The target was the DUF5678 domain-containing protein from Planctomycetota.

Target sequence: MNMQEFLKNRQQFCPDELAKYAGKFVAWSPDGSRILASDDDEFRLDATIKASGHDPADVLVSFVPYPDEVILGGGGIVE

Starting nanobody, numbered sequentially along its chain: DVQLVESGGGLVQPGGSLRLSCAASESTLSGSNMAWYRQGPGEQRELVAVINRYGFTMYADSVKGRFTISRDNAKNMVYLLMSNLRPEDTAVYYCNRFLEGPWGQGTQVTVSS

The two are predicted to dock like this:
């Protein structure tokens, strides 16, 4: 897995689809193109990641901000 | 508001080494993916290294083989060991949870002969 490819695919993920996970942690596929699992509790994700056929040790997790927030170029959160 | 404090930056000659540290208040960093970012003069902030909660690491191609991210969960610390530094590594370095803000003040690294 390549960091640049992961970030490119993550950035291109459909915003409307991502907004469905607002307020939750999401586990990303190794290439950053798909959400494998989501949960309010970051630690509970491991079981779902395993069920999807992936090793939690190789997976990155991020938090999804609420849909009315705007992130402008630098990762800031603006209401 | 500062929950993460970066330190260890400074002025170093090309080919030199530095170890950056990221200290957190008594938060739950041990369960988080952690990352180092940098922003050079007039540049956008870029992801440099990430470490997941199990110790898996990824690096930007520009630093692979020269930088090492690590963590000490007992001390709630994350580190970036930078070796064989080059002038283009000059930047303010930031530590944060992976793909999260807000940002702290960072620590300045300047590589100059």
């Amino acid at each position: 897995m390549n960091m640049q490819e992961f970030l490119k695919n993550r950035q291109q993920f459909c915003p409307d689809e991502l907004a469905k996970y607002a307020g939750k942690f999401v586990a990303w596929s190794p290439d950053g193109s798909r959400i494998l699992a989501s949960d309010d509790d970051e630690f509970r994700l491991d079981a779902t990641i395993k069920a999807s056929g992936h090793d939690p040790a190789d997976v990155l997790v991020s938090f999804v901000p609420y849909p009315d927030e705007v992130i402008l170029g630098g990762g800031g959160i603006v209401e | 508001d500062v929950q993460l404090v970066e330190s260890g930056g400074g002025l170093v000659q090309p080919g030199g080494s530095l170890r950056l540290s990221c200290a957190a208040s008594e938060s739950t960093l041990s369960g988080s993916n952690m990352a180092w970012y940098r922003q050079g003069p007039g540049e956008q902030r870029e992801l440099v290294a990430v470490i997941n909660r199990y110790g898996f690491t990824m690096y930007a191609d520009s630093v692979k083989g020269r930088f090492t991210i690590s963590r000490d969960n007992a001390k709630n610390m994350v580190y970036l060991l930078m070796s064989n530094l080059r002038p283009e590594d000059t930047a303010v370095y930031y530590c944060n949870r992976f793909l999260e803000g807000p940002w702290g003040q960072g620590t300045q690294v300047t590589v100059s002969s």

All structures and binding outcomes described here were computed, and none was measured.

The predicted consequence of Asn52Trp was greatly weakened binding. In the starting nanobody, which served as the baseline, Asn52 of CDR2 hydrogen-bonded to the backbone of target Ala57. With tryptophan there, the complex could not be modelled reliably. The large ring probably did not fit where a small amide had approached the target's main chain, and asparagine was kept.

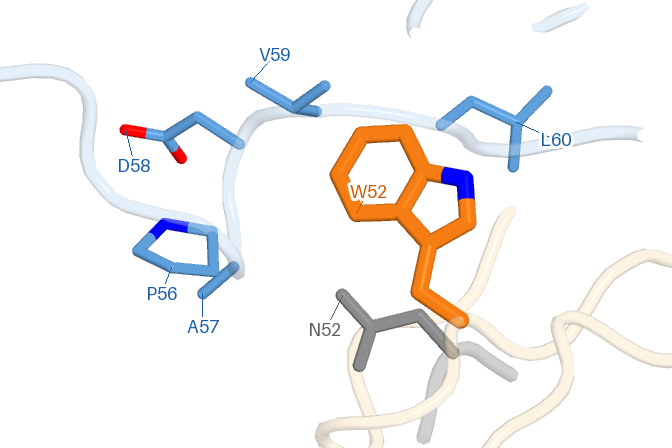
Asn52Trp beside target Pro56 through Leu60, with the old side chain in gray, the new one in orange and target residues in blue. Only one of the repeated predictions is pictured each time, with dashes for its possible hydrogen bonds; only those that persist from model to model count as bonds in the text.

Next, Phe98Tyr was examined, and predicted binding was diminished by it. Phe98 in CDR3 had rested against target Phe6 and Leu60, whereas the tyrosine design found no convincing placement. Tyrosine adds only a hydroxyl, which suggests that this hydrophobic patch lacked either room or a hydrogen-bonding partner for it.

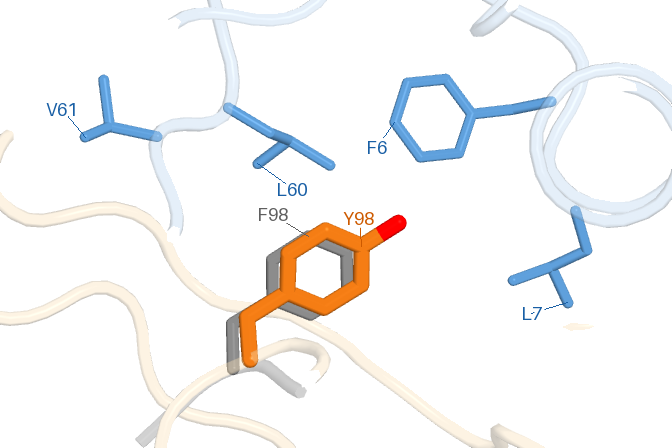
Phe98Tyr with target Phe6, Leu7, Leu60 and Val61.

With Tyr59Phe applied, modelled binding was roughly maintained. This CDR2 residue only grazed target Met3 with or without its hydroxyl, so that group appeared to matter little at the edge of the interface. The baseline stayed as it was.

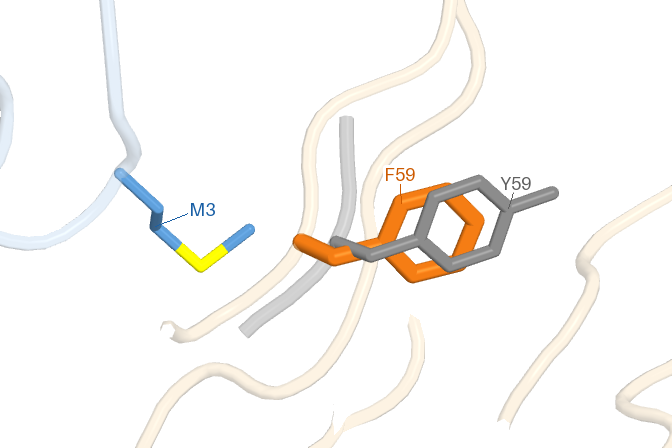
Tyr59Phe next to target Met3.

Once Gly31Ile was in the sequence, predicted affinity was higher. Gly31 in CDR1 had lightly brushed target Glu42 and Phe43, and the isoleucine made no lasting contact, so the contacts did not explain the gain. Replacing glycine can restrict a loop's flexibility, though that was only a possibility here. This design became the baseline.

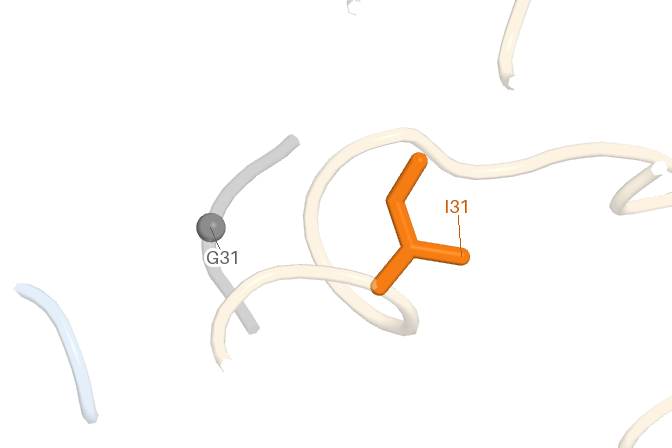
Gly31Ile with the old binder laid onto the new pose and no target residue near enough to draw.

The Asn52His design was built from this new baseline and was predicted to be the weaker binder. Asn52 now hydrogen-bonded to the backbone of target Ala57 and Val59. Histidine bonded instead to the backbone of target Pro56 and Val59 and leaned on Ala57 and Leu60. Elsewhere, binder Arg97 gained a salt bridge to target Glu42, binder Asn33 moved its packing from target Val61 to Leu60, and binder Val50 lost touch with that leucine. Even a polar ring seemed to unsettle the fit around this position.

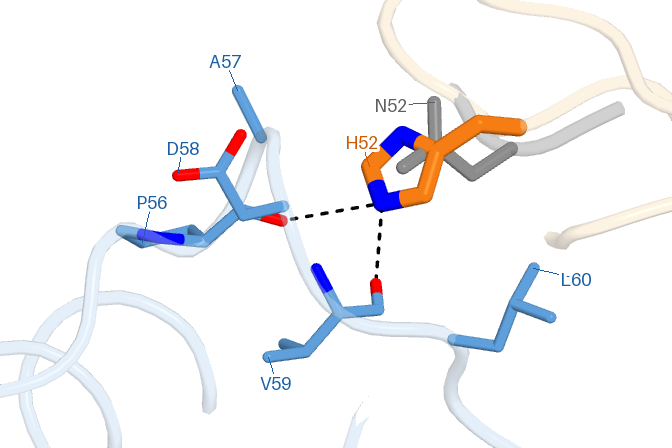
Asn52His alongside target Pro56, Ala57, Asp58, Val59 and Leu60.

The computed consequence of Met58Val/Leu99Thr was weakened binding. Met58 in CDR2 had spanned target Met1, Met3 and Phe6, of which the shorter valine reached only Met3. In CDR3, Leu99 had lain against target Arg10 and Ser62, while threonine met Phe63 and Pro65.

The binder also shifted. Its Arg97 took over from its Glu100 against target Phe63, its Phe98 reached target Arg10, and its Asp1 came close to the similarly charged target Glu69. Lost hydrophobic coverage and charge repulsion were plausible costs, but neither substitution could be blamed alone.

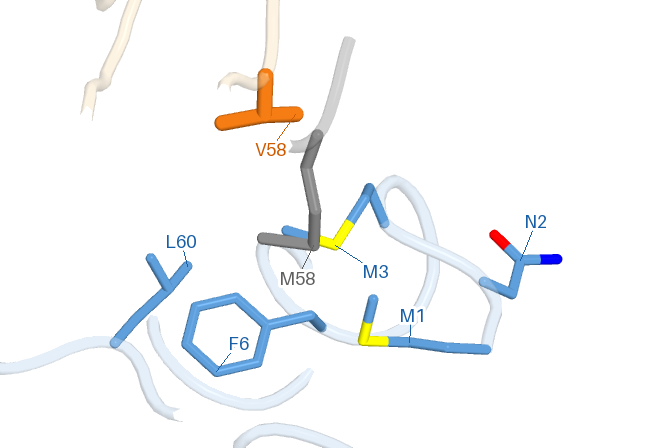
Met58Val, from the Met58Val/Leu99Thr design, with target Met1, Met3, Phe6 and Leu60.

When Tyr59Ile was examined, predicted binding was essentially unaffected. Isoleucine skimmed target Met3 just as tyrosine had, while binder Tyr54 gained packing against target Asp46 and binder Glu100 left target Phe63. Binder position 59 apparently did not need an aromatic ring, but the substitution offered no advantage and was not carried forward.

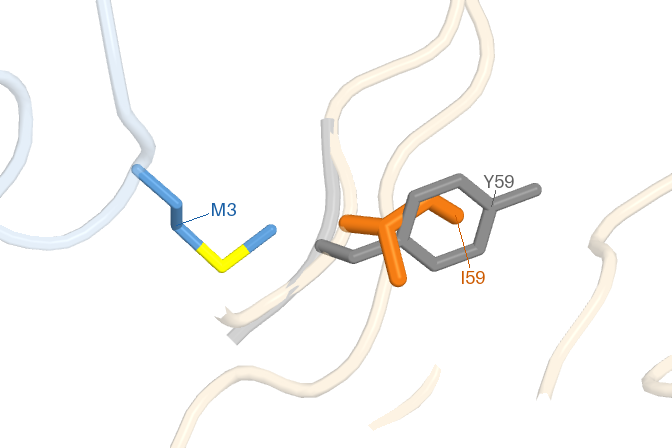
Tyr59Ile next to target Met3.

With Leu99Gln applied, binding was expected to be reduced. Glutamine kept the leucine's contact with target Ser62 but lost the one with Arg10. Binder Phe98 picked up that arginine and binder Tyr54 settled against target Asp46, while binder Glu100 lost target Phe63. Leucine may have suited this spot because a nonpolar side chain can lie along the carbon stem of an arginine and is easier to remove from water than an amide.

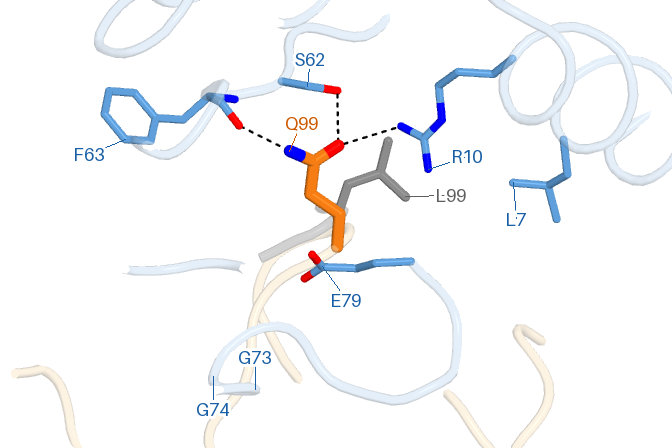
Leu99Gln among target residues including Leu7, Arg10, Ser62 and Phe63.

Once Phe56Ile/Met58Tyr was in the sequence, computed affinity was lower. Phe56 in CDR2 had covered target Met1, Asp58 and Leu60, whereas isoleucine scarcely reached Ala57. Tyrosine at binder position 58 retained target Met1 and Met3 but exchanged Phe6 for Leu60. As the binder moved, its Glu100 gained a hydrogen bond to the backbone of target Phe63, its Val50 left target Leu60, and its Asn52 lost the bond to target Val59. Together, the substitutions seemed to unseat CDR2.

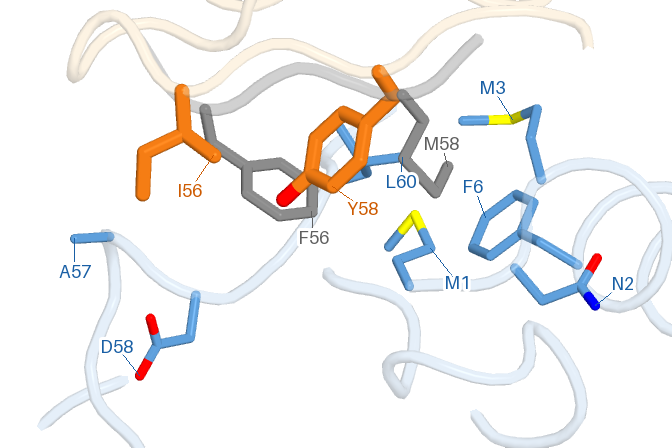
Phe56Ile/Met58Tyr with target Met1, Met3, Phe6, Ala57, Asp58 and Leu60.

The Arg97Phe design, still built from the Gly31Ile baseline, was predicted to be neither clearly stronger nor weaker. Arg97 in CDR3 had made only glancing contact with target Phe25, and phenylalanine found no stable partner. A nearby aromatic residue on the target was evidently not enough to produce ring stacking, and arginine stayed.

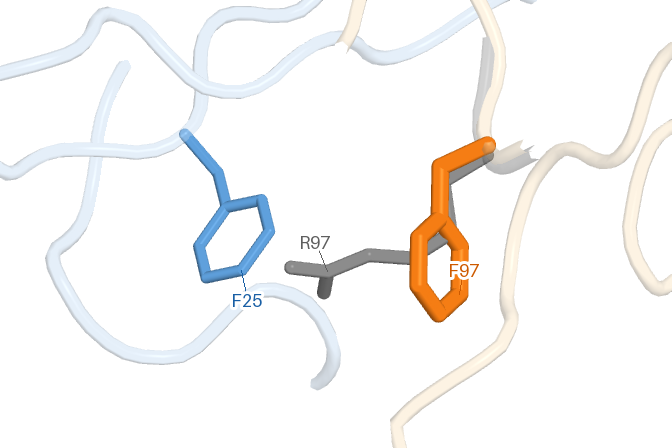
Arg97Phe near target Phe25.

The predicted consequence of Asn33Ser was largely preserved binding. Asn33 in CDR1 had both pressed against target Val61 and hydrogen-bonded to its backbone. Serine kept the bond without the packing, and binder Ile31 gained contact with target Glu42. A small hydroxyl side chain thus seemed an adequate stand-in for the amide, although the baseline did not change.

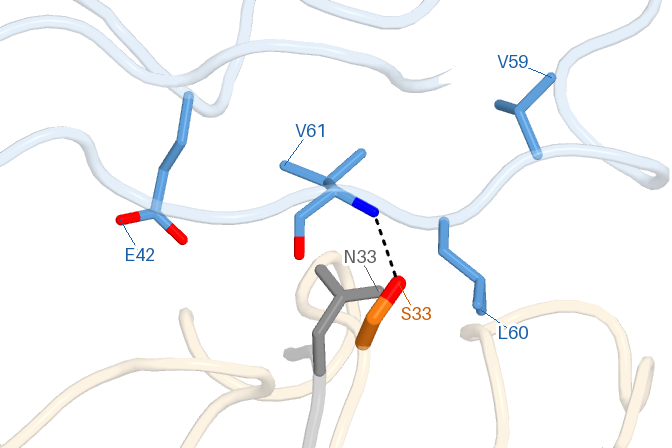
Asn33Ser with target Glu42, Val59, Leu60 and Val61.

Asn33Thr/Glu100Ala was then examined, and modelled binding was enhanced by it. Threonine kept the hydrogen bond to the backbone of target Val61 but not the asparagine's packing there. Alanine in CDR3 gave up the glutamate's contact with target Phe63 and formed no steady replacement. Binder Ile31 again gained target Glu42, as it had without benefit in the serine design, so the contacts left the improvement unexplained. Threonine's branched shape or the removal of a negative charge might have helped, but neither was tested alone. Both substitutions entered the baseline.

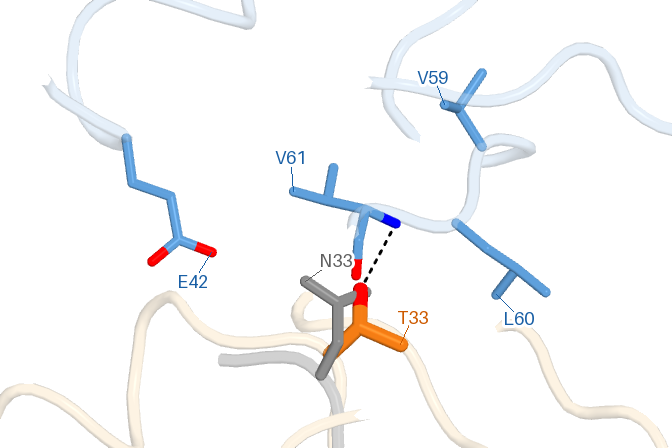
Asn33Thr, from the Asn33Thr/Glu100Ala design, with target Glu42, Val59, Leu60 and Val61.

With Thr33Phe/Asn52Phe applied, predicted binding was sharply reduced. Binder Thr33 had hydrogen-bonded to the backbone of target Val61, and binder Asn52 to that of target Ala57 and Val59. No trustworthy complex emerged with the phenylalanines. Their bulky side chains cannot form such bonds, which was a likely cause, although the share of each was unknown.

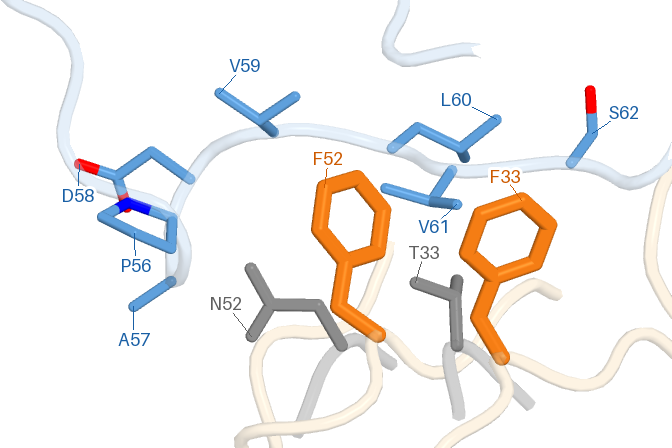
Thr33Phe/Asn52Phe along target Pro56 through Ser62.

Once Asn52Ile was in the sequence, expected affinity was far lower. The asparagine's bonds to the backbone of target Ala57 and Val59 gave way to a design with no dependable binding arrangement. Isoleucine is much nearer to asparagine in size than tryptophan is, so bulk alone was unlikely to explain this position's sensitivity. It appeared to need a side chain that was both compact and polar.

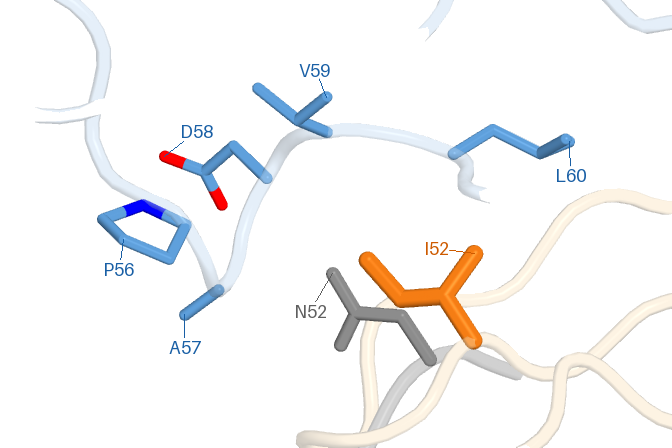
Asn52Ile beside target Pro56 through Leu60.

The Ile31Phe/Met58Phe design was built from the same baseline and was computed to be much the weaker binder. Binder Ile31 had touched target Glu42 and Phe43, and phenylalanine kept only Phe43. Binder Met58 had lain across target Asn2, Met3 and Phe6, while its replacement met Met1, Met3 and Leu60. Binder Phe56 also moved from target Leu60 to Ala57. Every replacement for Met58 had lost target Phe6, hinting that a flexible chain reached it best, but each had come with a second substitution.

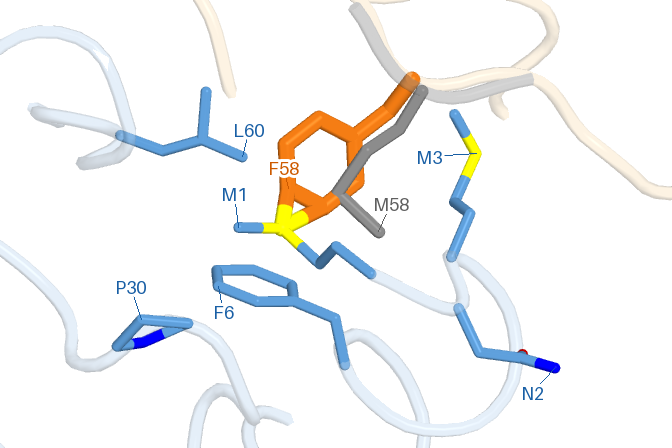
Met58Phe, from the Ile31Phe/Met58Phe design, with target Met1, Asn2, Met3, Phe6 and Leu60.

The modelled consequence of Phe56Lys was approximately preserved binding. The ring's packing against target Asp58 and Leu60 was replaced by a salt bridge to Asp58. Meanwhile, binder Met58 gained target Met1 and Leu60, and binder Asp61 gained target Gln4. The charge pair and the added packing may have offset the missing ring, but the lysine was not adopted.

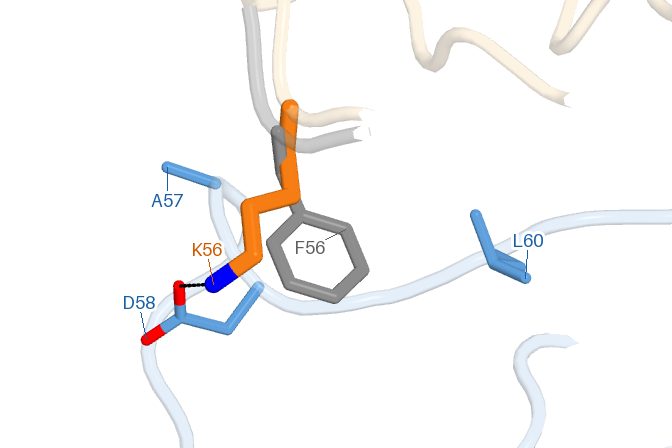
Phe56Lys with target Ala57, Asp58 and Leu60.

When Ser32Met was examined, predicted binding was greatly enhanced. This CDR1 residue only brushed target Glu42 as either serine or methionine, so its own contacts did not account for the gain. The binder shifted, however, bringing its Thr33 against target Val61 and its Phe56 and Met58 against target Met1, while Phe56 left target Asp58. Methionine may have acted indirectly by changing how the loops sat on the target, and it was kept.

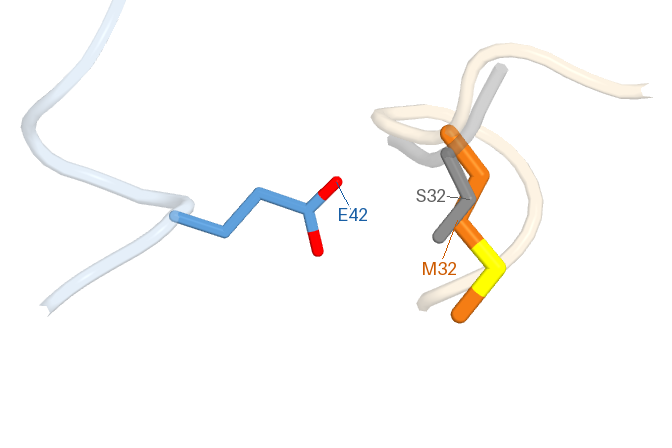
Ser32Met near target Glu42.

The best design overall was Gly31Ile/Ser32Met/Asn33Thr/Glu100Ala. It was predicted to bind far better than the starting nanobody, and its interface was modelled with confidence.

Final sequence: DVQLVESGGGLVQPGGSLRLSCAASESTLSIMTMAWYRQGPGEQRELVAVINRYGFTMYADSVKGRFTISRDNAKNMVYLLMSNLRPEDTAVYYCNRFLAGPWGQGTQVTVSS

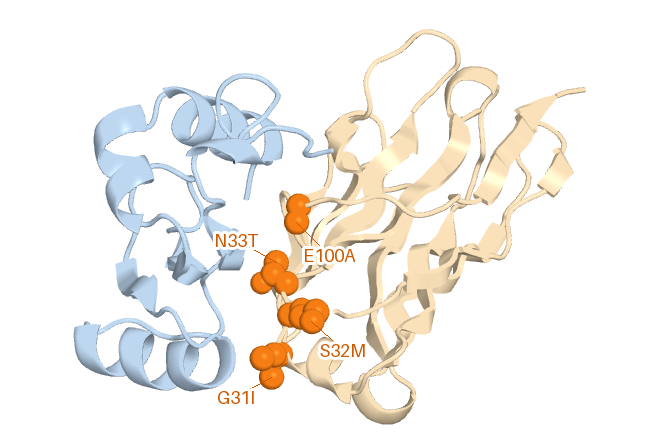
The whole final complex, with the target in pale blue, the binder in pale orange and the side chains that differ from the start as orange spheres.

For this target, the predictions favored compact polar side chains facing its exposed backbone: binder Asn52 for target Ala57 and Val59, and binder Thr33 for target Val61, where asparagine and serine also served. Around these they favored nonpolar packing. Binder Val50, Phe56 and Phe98 gathered on target Leu60, binder Leu47, Met58 and Phe98 together covered target Met1, Met3, Phe6 and Leu7, and binder Leu99 lay against target Ser62.

In the final model, the target's acidic helix was met by salt bridges from binder Arg53 to target Asp46 and from binder Arg97 to target Glu42, with binder Tyr54 also hydrogen-bonding to Asp46. Binder Thr28 and Ile31 rested on target Phe43, and framework Trp103 held target Val78 and Glu79. The individual worth of these contacts was not established, and Arg97 had been replaceable in an earlier baseline.

The predictions also favored isoleucine and methionine at binder positions 31 and 32, possibly through indirect effects, and Ala100 when paired with Thr33. They tolerated phenylalanine or isoleucine at binder position 59 and lysine at 56. They disfavored rings or nonpolar side chains at 52, an added hydroxyl at 98, glutamine at 99, and every paired substitution that removed the binder's Met58.